# Shaping a minibinder against a bacterial DUF3052 protein

A lysine projects from a strand of this bacterial DUF3052 domain-containing protein, at a site that mixes charged side chains with hydrophobic patches. Here, a 70-residue minibinder is varied against that site. All structures and binding effects come from computer prediction, not laboratory measurement.

Target: MVGYSGTPLPKKLGIKPGHRVLLIDAPGTLAGDGVLGDHADDGAAEPYDVILLFCPDQAALHAGFPPAAARLAGNGGLWVCWPKKSSGVPTDLTENPIRDYGLARKLVDNKVCAVDATWSGLRFVYRLADR

Starting binder: QPPLAEAMVSEFMELIRRNPNLREARRRGPDGNLYLLEYYPKHGVIYFRRVSEDDEDDDDYEYLMFEVPQ

Each trial is compared with the reference, the best design so far. Substituted residues belong to the binder, and the residues they contact belong to the target.

## Trial 1: Glu62Met

Glu62, on the binder's fourth strand, packs against Lys111 and forms salt bridges with Lys111 and Arg123. Does Glu62Met bring stronger predicted binding than the reference?

Result: No, predicted binding weakens, and no reliable pose emerges. Methionine is uncharged, so losing the salt bridges is the likely cause.

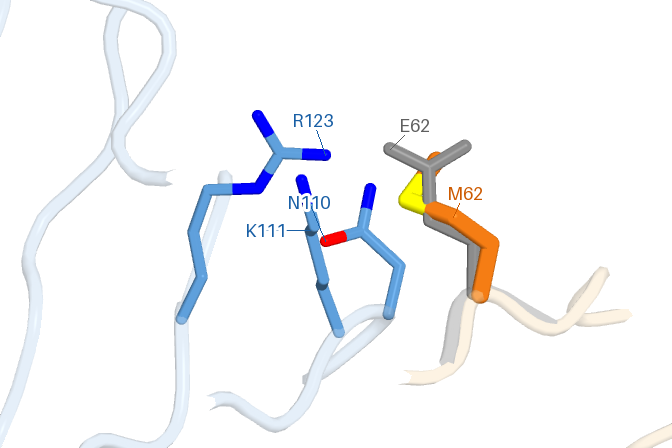
Glu62Met near Asn110, Lys111 and Arg123, with the old side chain gray, the new one orange and target residues blue. These views use one predicted model apiece and draw its polar contacts as dashes; some don't hold up in repeat predictions, and the text doesn't count them.

## Trial 2: Asp60Glu/Glu67Asp

Asp60, on the fourth strand, pairs with Lys12, touches Cys113 and hydrogen-bonds to the Ala114 backbone. Glu67, on the fifth, pairs with Arg127. Does the double substitution leave modelled binding intact?

Result: Yes, and modelled binding improves, making this the reference. The longer Glu60 bridges to Lys111 and packs against Lys12 and Cys113, while Asp67 keeps Arg127. The binder also gains hydrogen bonds from His43 to Asp100 and between the Asp59 and Ala114 backbones. Neither substitution can be credited alone.

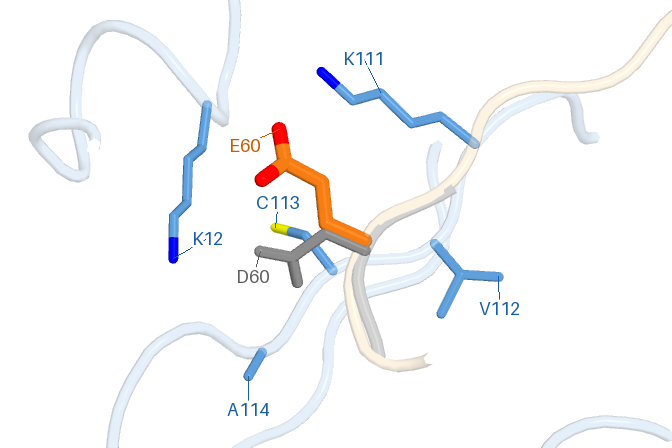
Asp60Glu near target Lys12, Lys111, Cys113 and Ala114.

## Trial 3: His43Tyr

His43, in a loop, hydrogen-bonds to Asp100 and rests against Asp100 and Leu103 on a target helix. Is His43Tyr predicted to enhance binding?

Result: No, it reduces predicted binding. Tyrosine adds contact with Ala104, but its hydrogen bond goes to the backbone of Asp100. Histidine may suit this acidic neighbor better in the present pose.

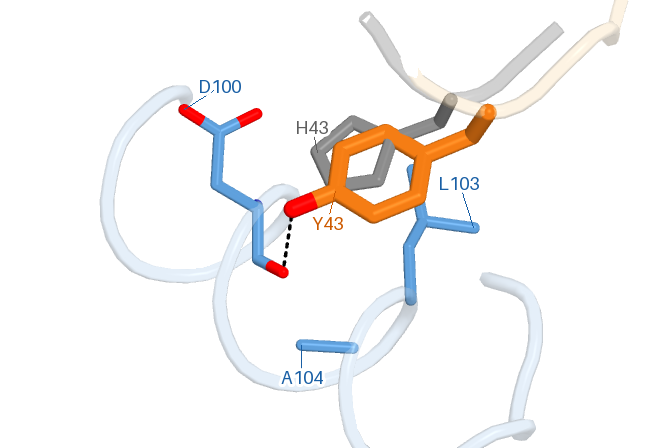
His43Tyr beside target Asp100, Leu103 and Ala104.

## Trial 4: His43Ile

Does replacing the same histidine, which contacts Asp100 and Leu103, with isoleucine weaken or strengthen the computed grip?

Result: It weakens the computed grip greatly, leaving no dependable pose. Branched isoleucine has neither a flat ring nor a polar side-chain group, and either loss could matter.

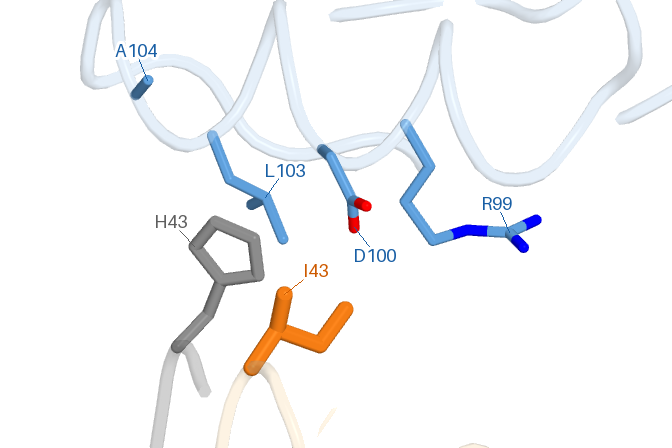
His43Ile near target Arg99, Asp100, Leu103 and Ala104.

## Trial 5: Val45Leu/Glu56Val/Glu60Arg

Val45, on the third strand, grazes Arg127, and loop residue Glu56 has no lasting contact. Glu60 bridges to Lys111 and touches Lys12 and Cys113. True or false: this variant is predicted to bind less tightly.

Result: True, far less tightly in the prediction, with no trustworthy pose. Arginine between two target lysines would plausibly be repelled, though the other substitutions may contribute.

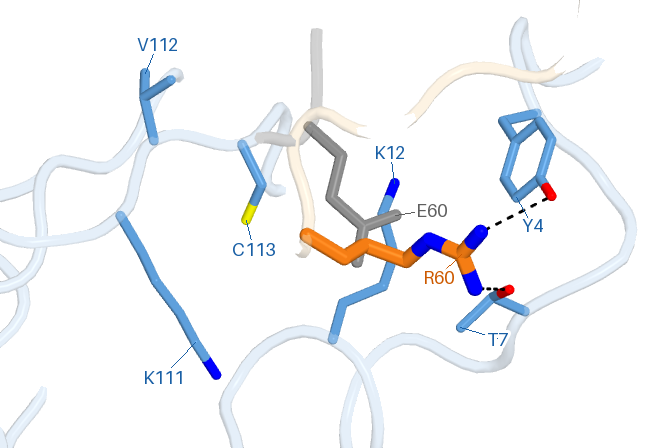
Glu60Arg near target Lys12, Lys111 and Cys113.

## Trial 6: Lys42Arg/Tyr61Phe/Met65Tyr

Loop residue Lys42 brushes Asp100. Tyr61, on the fourth strand, meets Val112 through packing and backbone pairing. Met65, on the fifth, lies against Val108 and Arg127. Do these substitutions yield stronger modelled binding?

Result: Yes, stronger binding is predicted, and this becomes the reference. Tyr65 retains methionine's contacts and hydrogen-bonds to the Leu128 backbone, Phe61 keeps Val112, and Arg42 has no stable partner. The binder's His43 leaves Asp100 for Ala104 and a backbone hydrogen bond to Arg127. Its Tyr40 gains Leu103, while Glu62 loses the Lys111 salt bridge. Tyr65 may explain the gain, but is not tested alone.

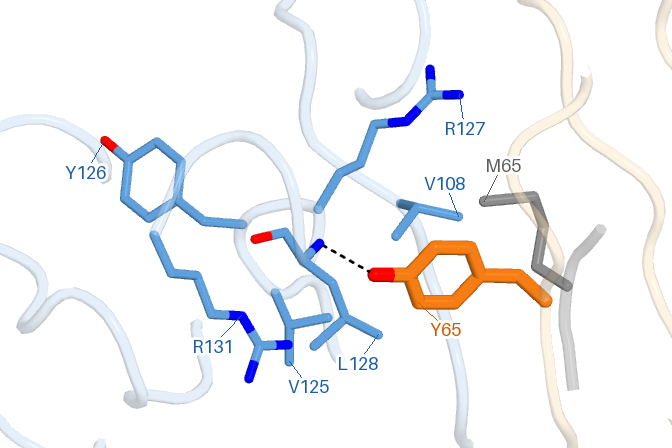
Met65Tyr near target Val108, Arg127 and Leu128.

## Trial 7: Tyr40Arg/Tyr65Ile

Tyr40, on the second strand, covers Leu103, while Tyr65 contacts Val108, Arg127 and Leu128. Does predicted binding survive replacing both?

Result: No, predicted binding is severely impaired, and the pose is uncertain. Arginine brings charge to a hydrophobic contact and isoleucine lacks tyrosine's hydroxyl, so either could be responsible.

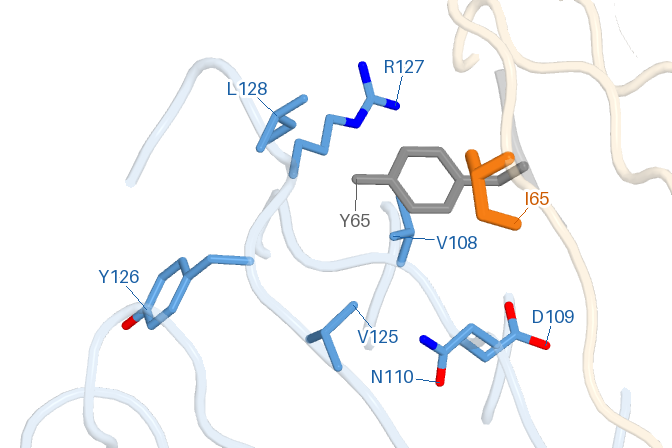
Tyr65Ile near target Val108, Arg127 and Leu128.

## Trial 8: Asp59Val

Loop residue Asp59 forms a salt bridge with Lys12 and a backbone hydrogen bond with Ala114. Does Asp59Val enhance computed binding?

Result: No, computed binding is essentially unaltered, so the reference stays. Valine keeps the backbone bond and loses the salt bridge, suggesting that this charge pair contributes little.

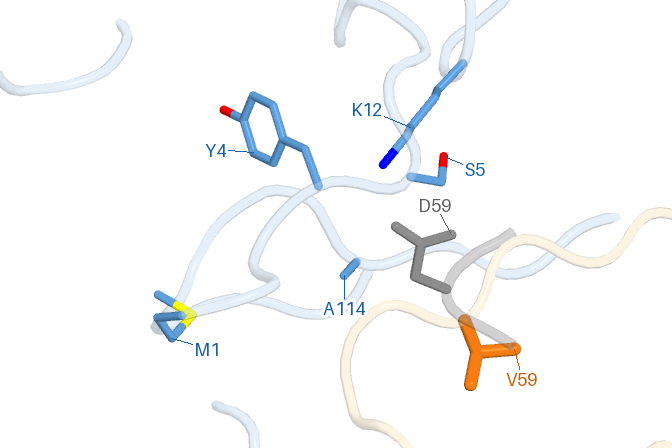
Asp59Val near target Lys12 and Ala114.

## Trial 9: Glu60Tyr/Phe61Pro/Glu62Phe

On the fourth strand, Glu60 bridges to Lys111, Phe61 pairs with Val112, and Glu62 bridges to Arg123. Is replacing all three expected to loosen or tighten the grip?

Result: The expected grip loosens sharply. Tyr60 and Pro61 only skim Lys111, while Phe62 packs against Asn110, Lys111 and Arg123. Both salt bridges vanish, as do the backbone bonds to Val112 and Ala114. Proline lacks an amide hydrogen for strand pairing, which probably compounds the loss of charge.

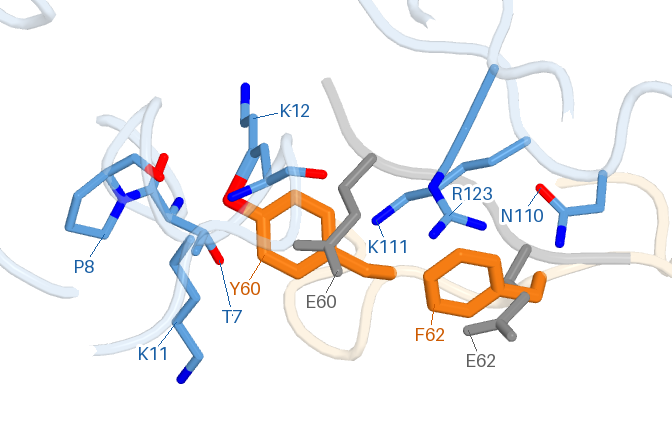
Glu60Tyr and Glu62Phe near target Lys12, Lys111 and Arg123, with the old binder overlaid on the new pose.

## Trial 10: Tyr47Gln/Glu60Asp/Tyr65Arg

Tyr47, on the third strand, packs against Arg99, Val108 and Asp109 and hydrogen-bonds to Asp109. Glu60 pairs with Lys111, and Tyr65 contacts Val108, Arg127 and Leu128. True or false: this variant has weaker modelled binding.

Result: True, modelled binding is much weaker, with no credible pose. Removing two rings and placing arginine near the target's Arg127 may both hurt, but their effects cannot be separated from that of shortening Glu60.

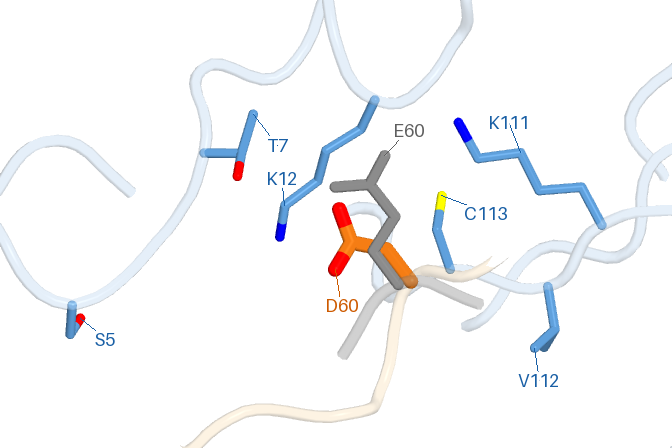
Glu60Asp near target Lys12, Lys111 and Cys113.

## Trial 11: Glu62Phe

Glu62 leans on Lys111 and bridges to Arg123. Does Glu62Phe alone produce stronger predicted binding?

Result: No, predicted binding falls steeply. The ring still touches Lys111, but the salt bridge is gone. As with methionine, hydrophobic bulk seems a poor exchange for negative charge.

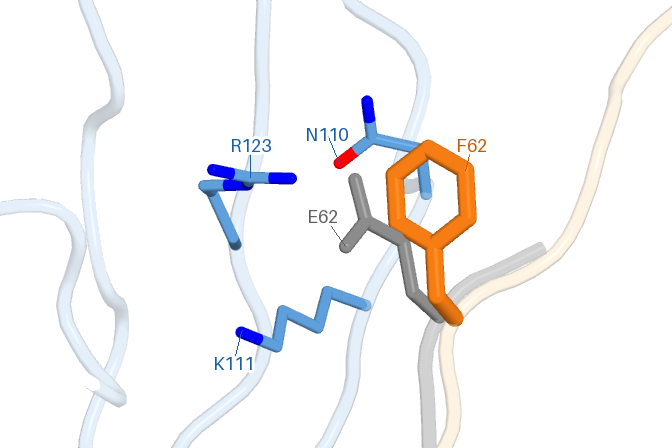
Glu62Phe beside target Asn110, Lys111 and Arg123.

## Trial 12: His43Tyr

His43 now packs against Leu103 and Ala104, with its backbone bonded to Arg127. Does His43Tyr leave computed binding intact in this setting?

Result: Yes, and computed binding improves, giving a new reference. Tyrosine has the same partners, so the contacts alone do not explain the gain. Unlike in trial 3, histidine has no Asp100 bond to give up, which may let a larger ring pay off.

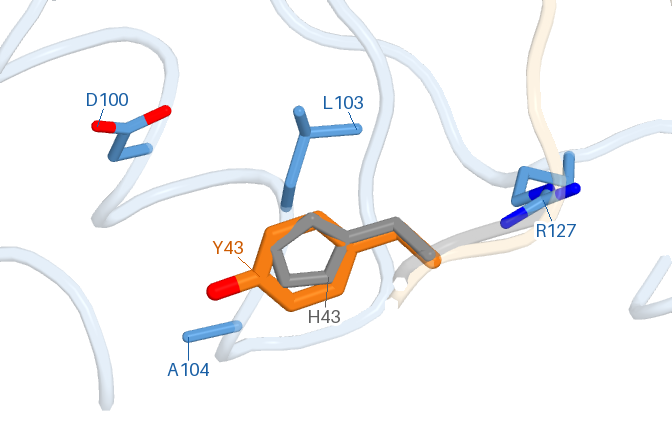
His43Tyr near target Asp100, Leu103, Ala104 and Arg127.

## Trial 13: Tyr63Trp/Tyr65Asp

Loop residue Tyr63 hydrogen-bonds to Arg99 and Asp109, packs along Asp109 to Lys111, and pairs with the Asn110 backbone. Tyr65 contacts Val108, Arg127 and Leu128. Is this variant modelled to enhance binding?

Result: No, it greatly reduces modelled binding. Trp63 adds packing against Val112 and Leu122, but loses the Arg99 bond and now bonds to Asp109 through that residue's backbone. Asp65 retains only Val108. The extra packing apparently cannot offset these losses.

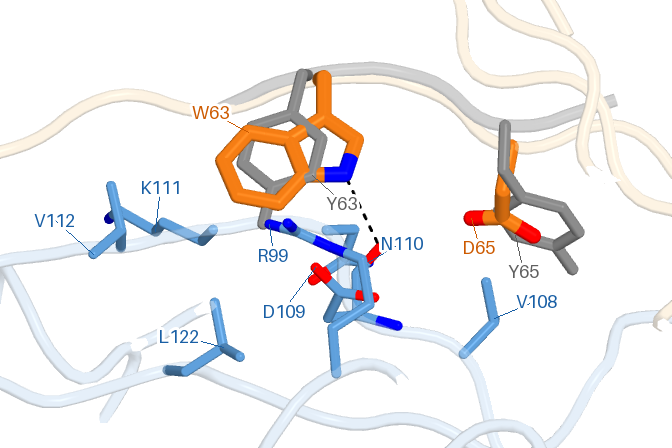
Tyr63Trp and Tyr65Asp near target Arg99, Val108, Asp109 and Leu122.

## Trial 14: Val45Ile/Asp59Asn/Glu62Asp

Val45 lightly contacts Leu103, Val108 and Arg127. Asp59 pairs with the Ala114 backbone, and Glu62 bridges to Arg123. Do these conservative substitutions weaken or strengthen the predicted grip?

Result: They weaken the predicted grip greatly. Ile45 packs against Val108 and Arg127, but Asn59 loses the backbone bond and Asp62 the salt bridge. The binder's Tyr63 also trades its Asp109 hydrogen bond for one to Glu95. Aspartate may be too short to reach Arg123, though it is not tested alone.

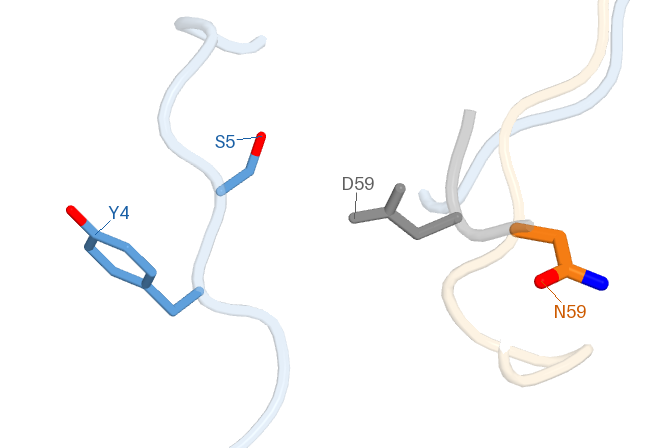
Asp59Asn near target Tyr4 and Ser5.

## Trial 15: Phe61Met/Glu62Pro

Phe61 packs and pairs with Val112, while Glu62 contacts Lys111 and Arg123. True or false: this variant is computed to bind less tightly.

Result: True, computed binding is weaker. Met61 keeps the backbone bond but not the packing, and Pro62 touches only Lys111. A new salt bridge from the binder's Arg49 to the target's Glu95 seems insufficient compensation.

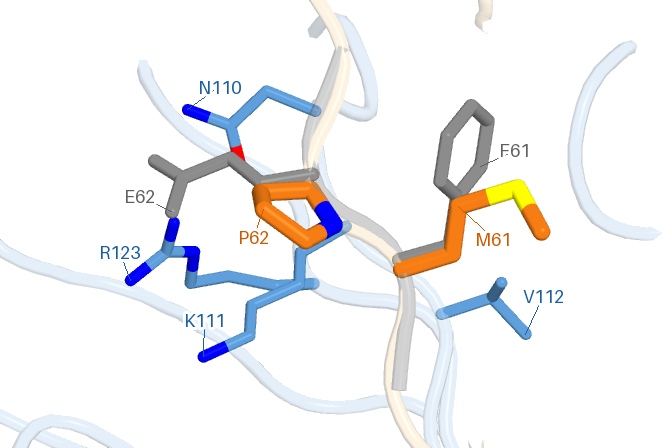
Phe61Met and Glu62Pro near target Lys111, Val112 and Arg123.

## Trial 16: Val45Ile/Phe61Ala/Tyr65Glu

Val45 sits loosely by Leu103, Val108 and Arg127. Phe61 covers Val112, and Tyr65 contacts Val108, Arg127 and Leu128. Does this variant bring stronger predicted binding?

Result: No, predicted binding drops heavily. Ile45 packs against Val108 and Arg127, but Ala61 keeps only its backbone bond and Glu65 only Val108. The binder's Gly44 also loses its backbone bond to Arg127. Removing both rings probably outweighs any added packing.

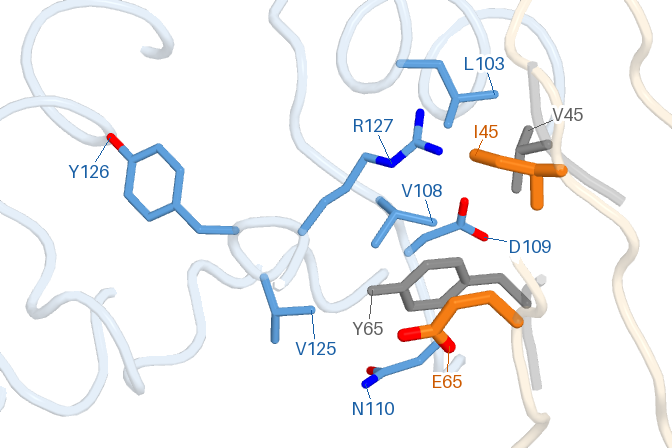
Tyr65Glu and Val45Ile near target Leu103, Val108 and Arg127.

## What this target wants from a binder

The best design comes from trial 12 and carries Lys42Arg/His43Tyr/Asp60Glu/Tyr61Phe/Met65Tyr/Glu67Asp. It is predicted to bind far better than the starting binder, with a confidently modelled interface.

Final binder: QPPLAEAMVSEFMELIRRNPNLREARRRGPDGNLYLLEYYPRYGVIYFRRVSEDDEDDDEFEYLYFDVPQ

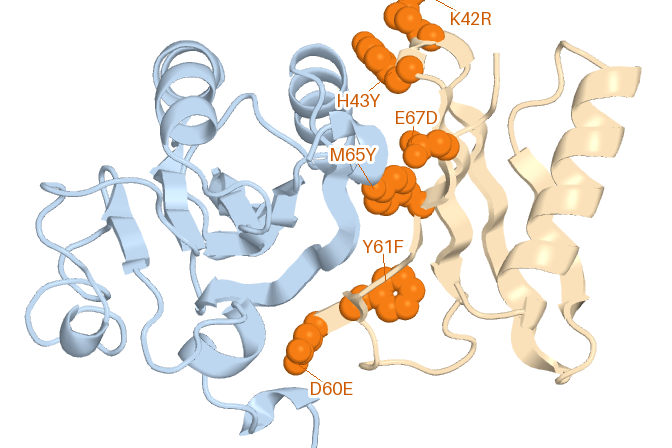
The final complex, with the target pale blue, the binder pale orange and side chains that differ from the start as orange spheres.

The predictions favor backbone pairing from binder positions 59, 61 and 63 to the target's Ala114, Val112 and Asn110, flanked by acidic side chains. Glutamate at 62, facing Arg123, has the clearest support. Glu60 and Asp67, introduced together, pair with Lys111 and Arg127. Position 59 tolerates valine.

They also favor rings in the binder: Tyr40 and Tyr43 on Leu103, Phe61 on Val112, Tyr47 and Tyr63 by Arg99 and Asp109, and Tyr65 across Val108 and Arg127, bonded to Leu128. Tyrosine at 43 helps only in the later setting, where histidine no longer bonds to Asp100.

The predictions argue against uncharged residues at 62 and isoleucine at 43. On the less certain evidence of combined substitutions, they also disfavor aspartate at 62, arginine at 60, proline in the fourth strand, and replacing Tyr65 with a charged or branched side chain.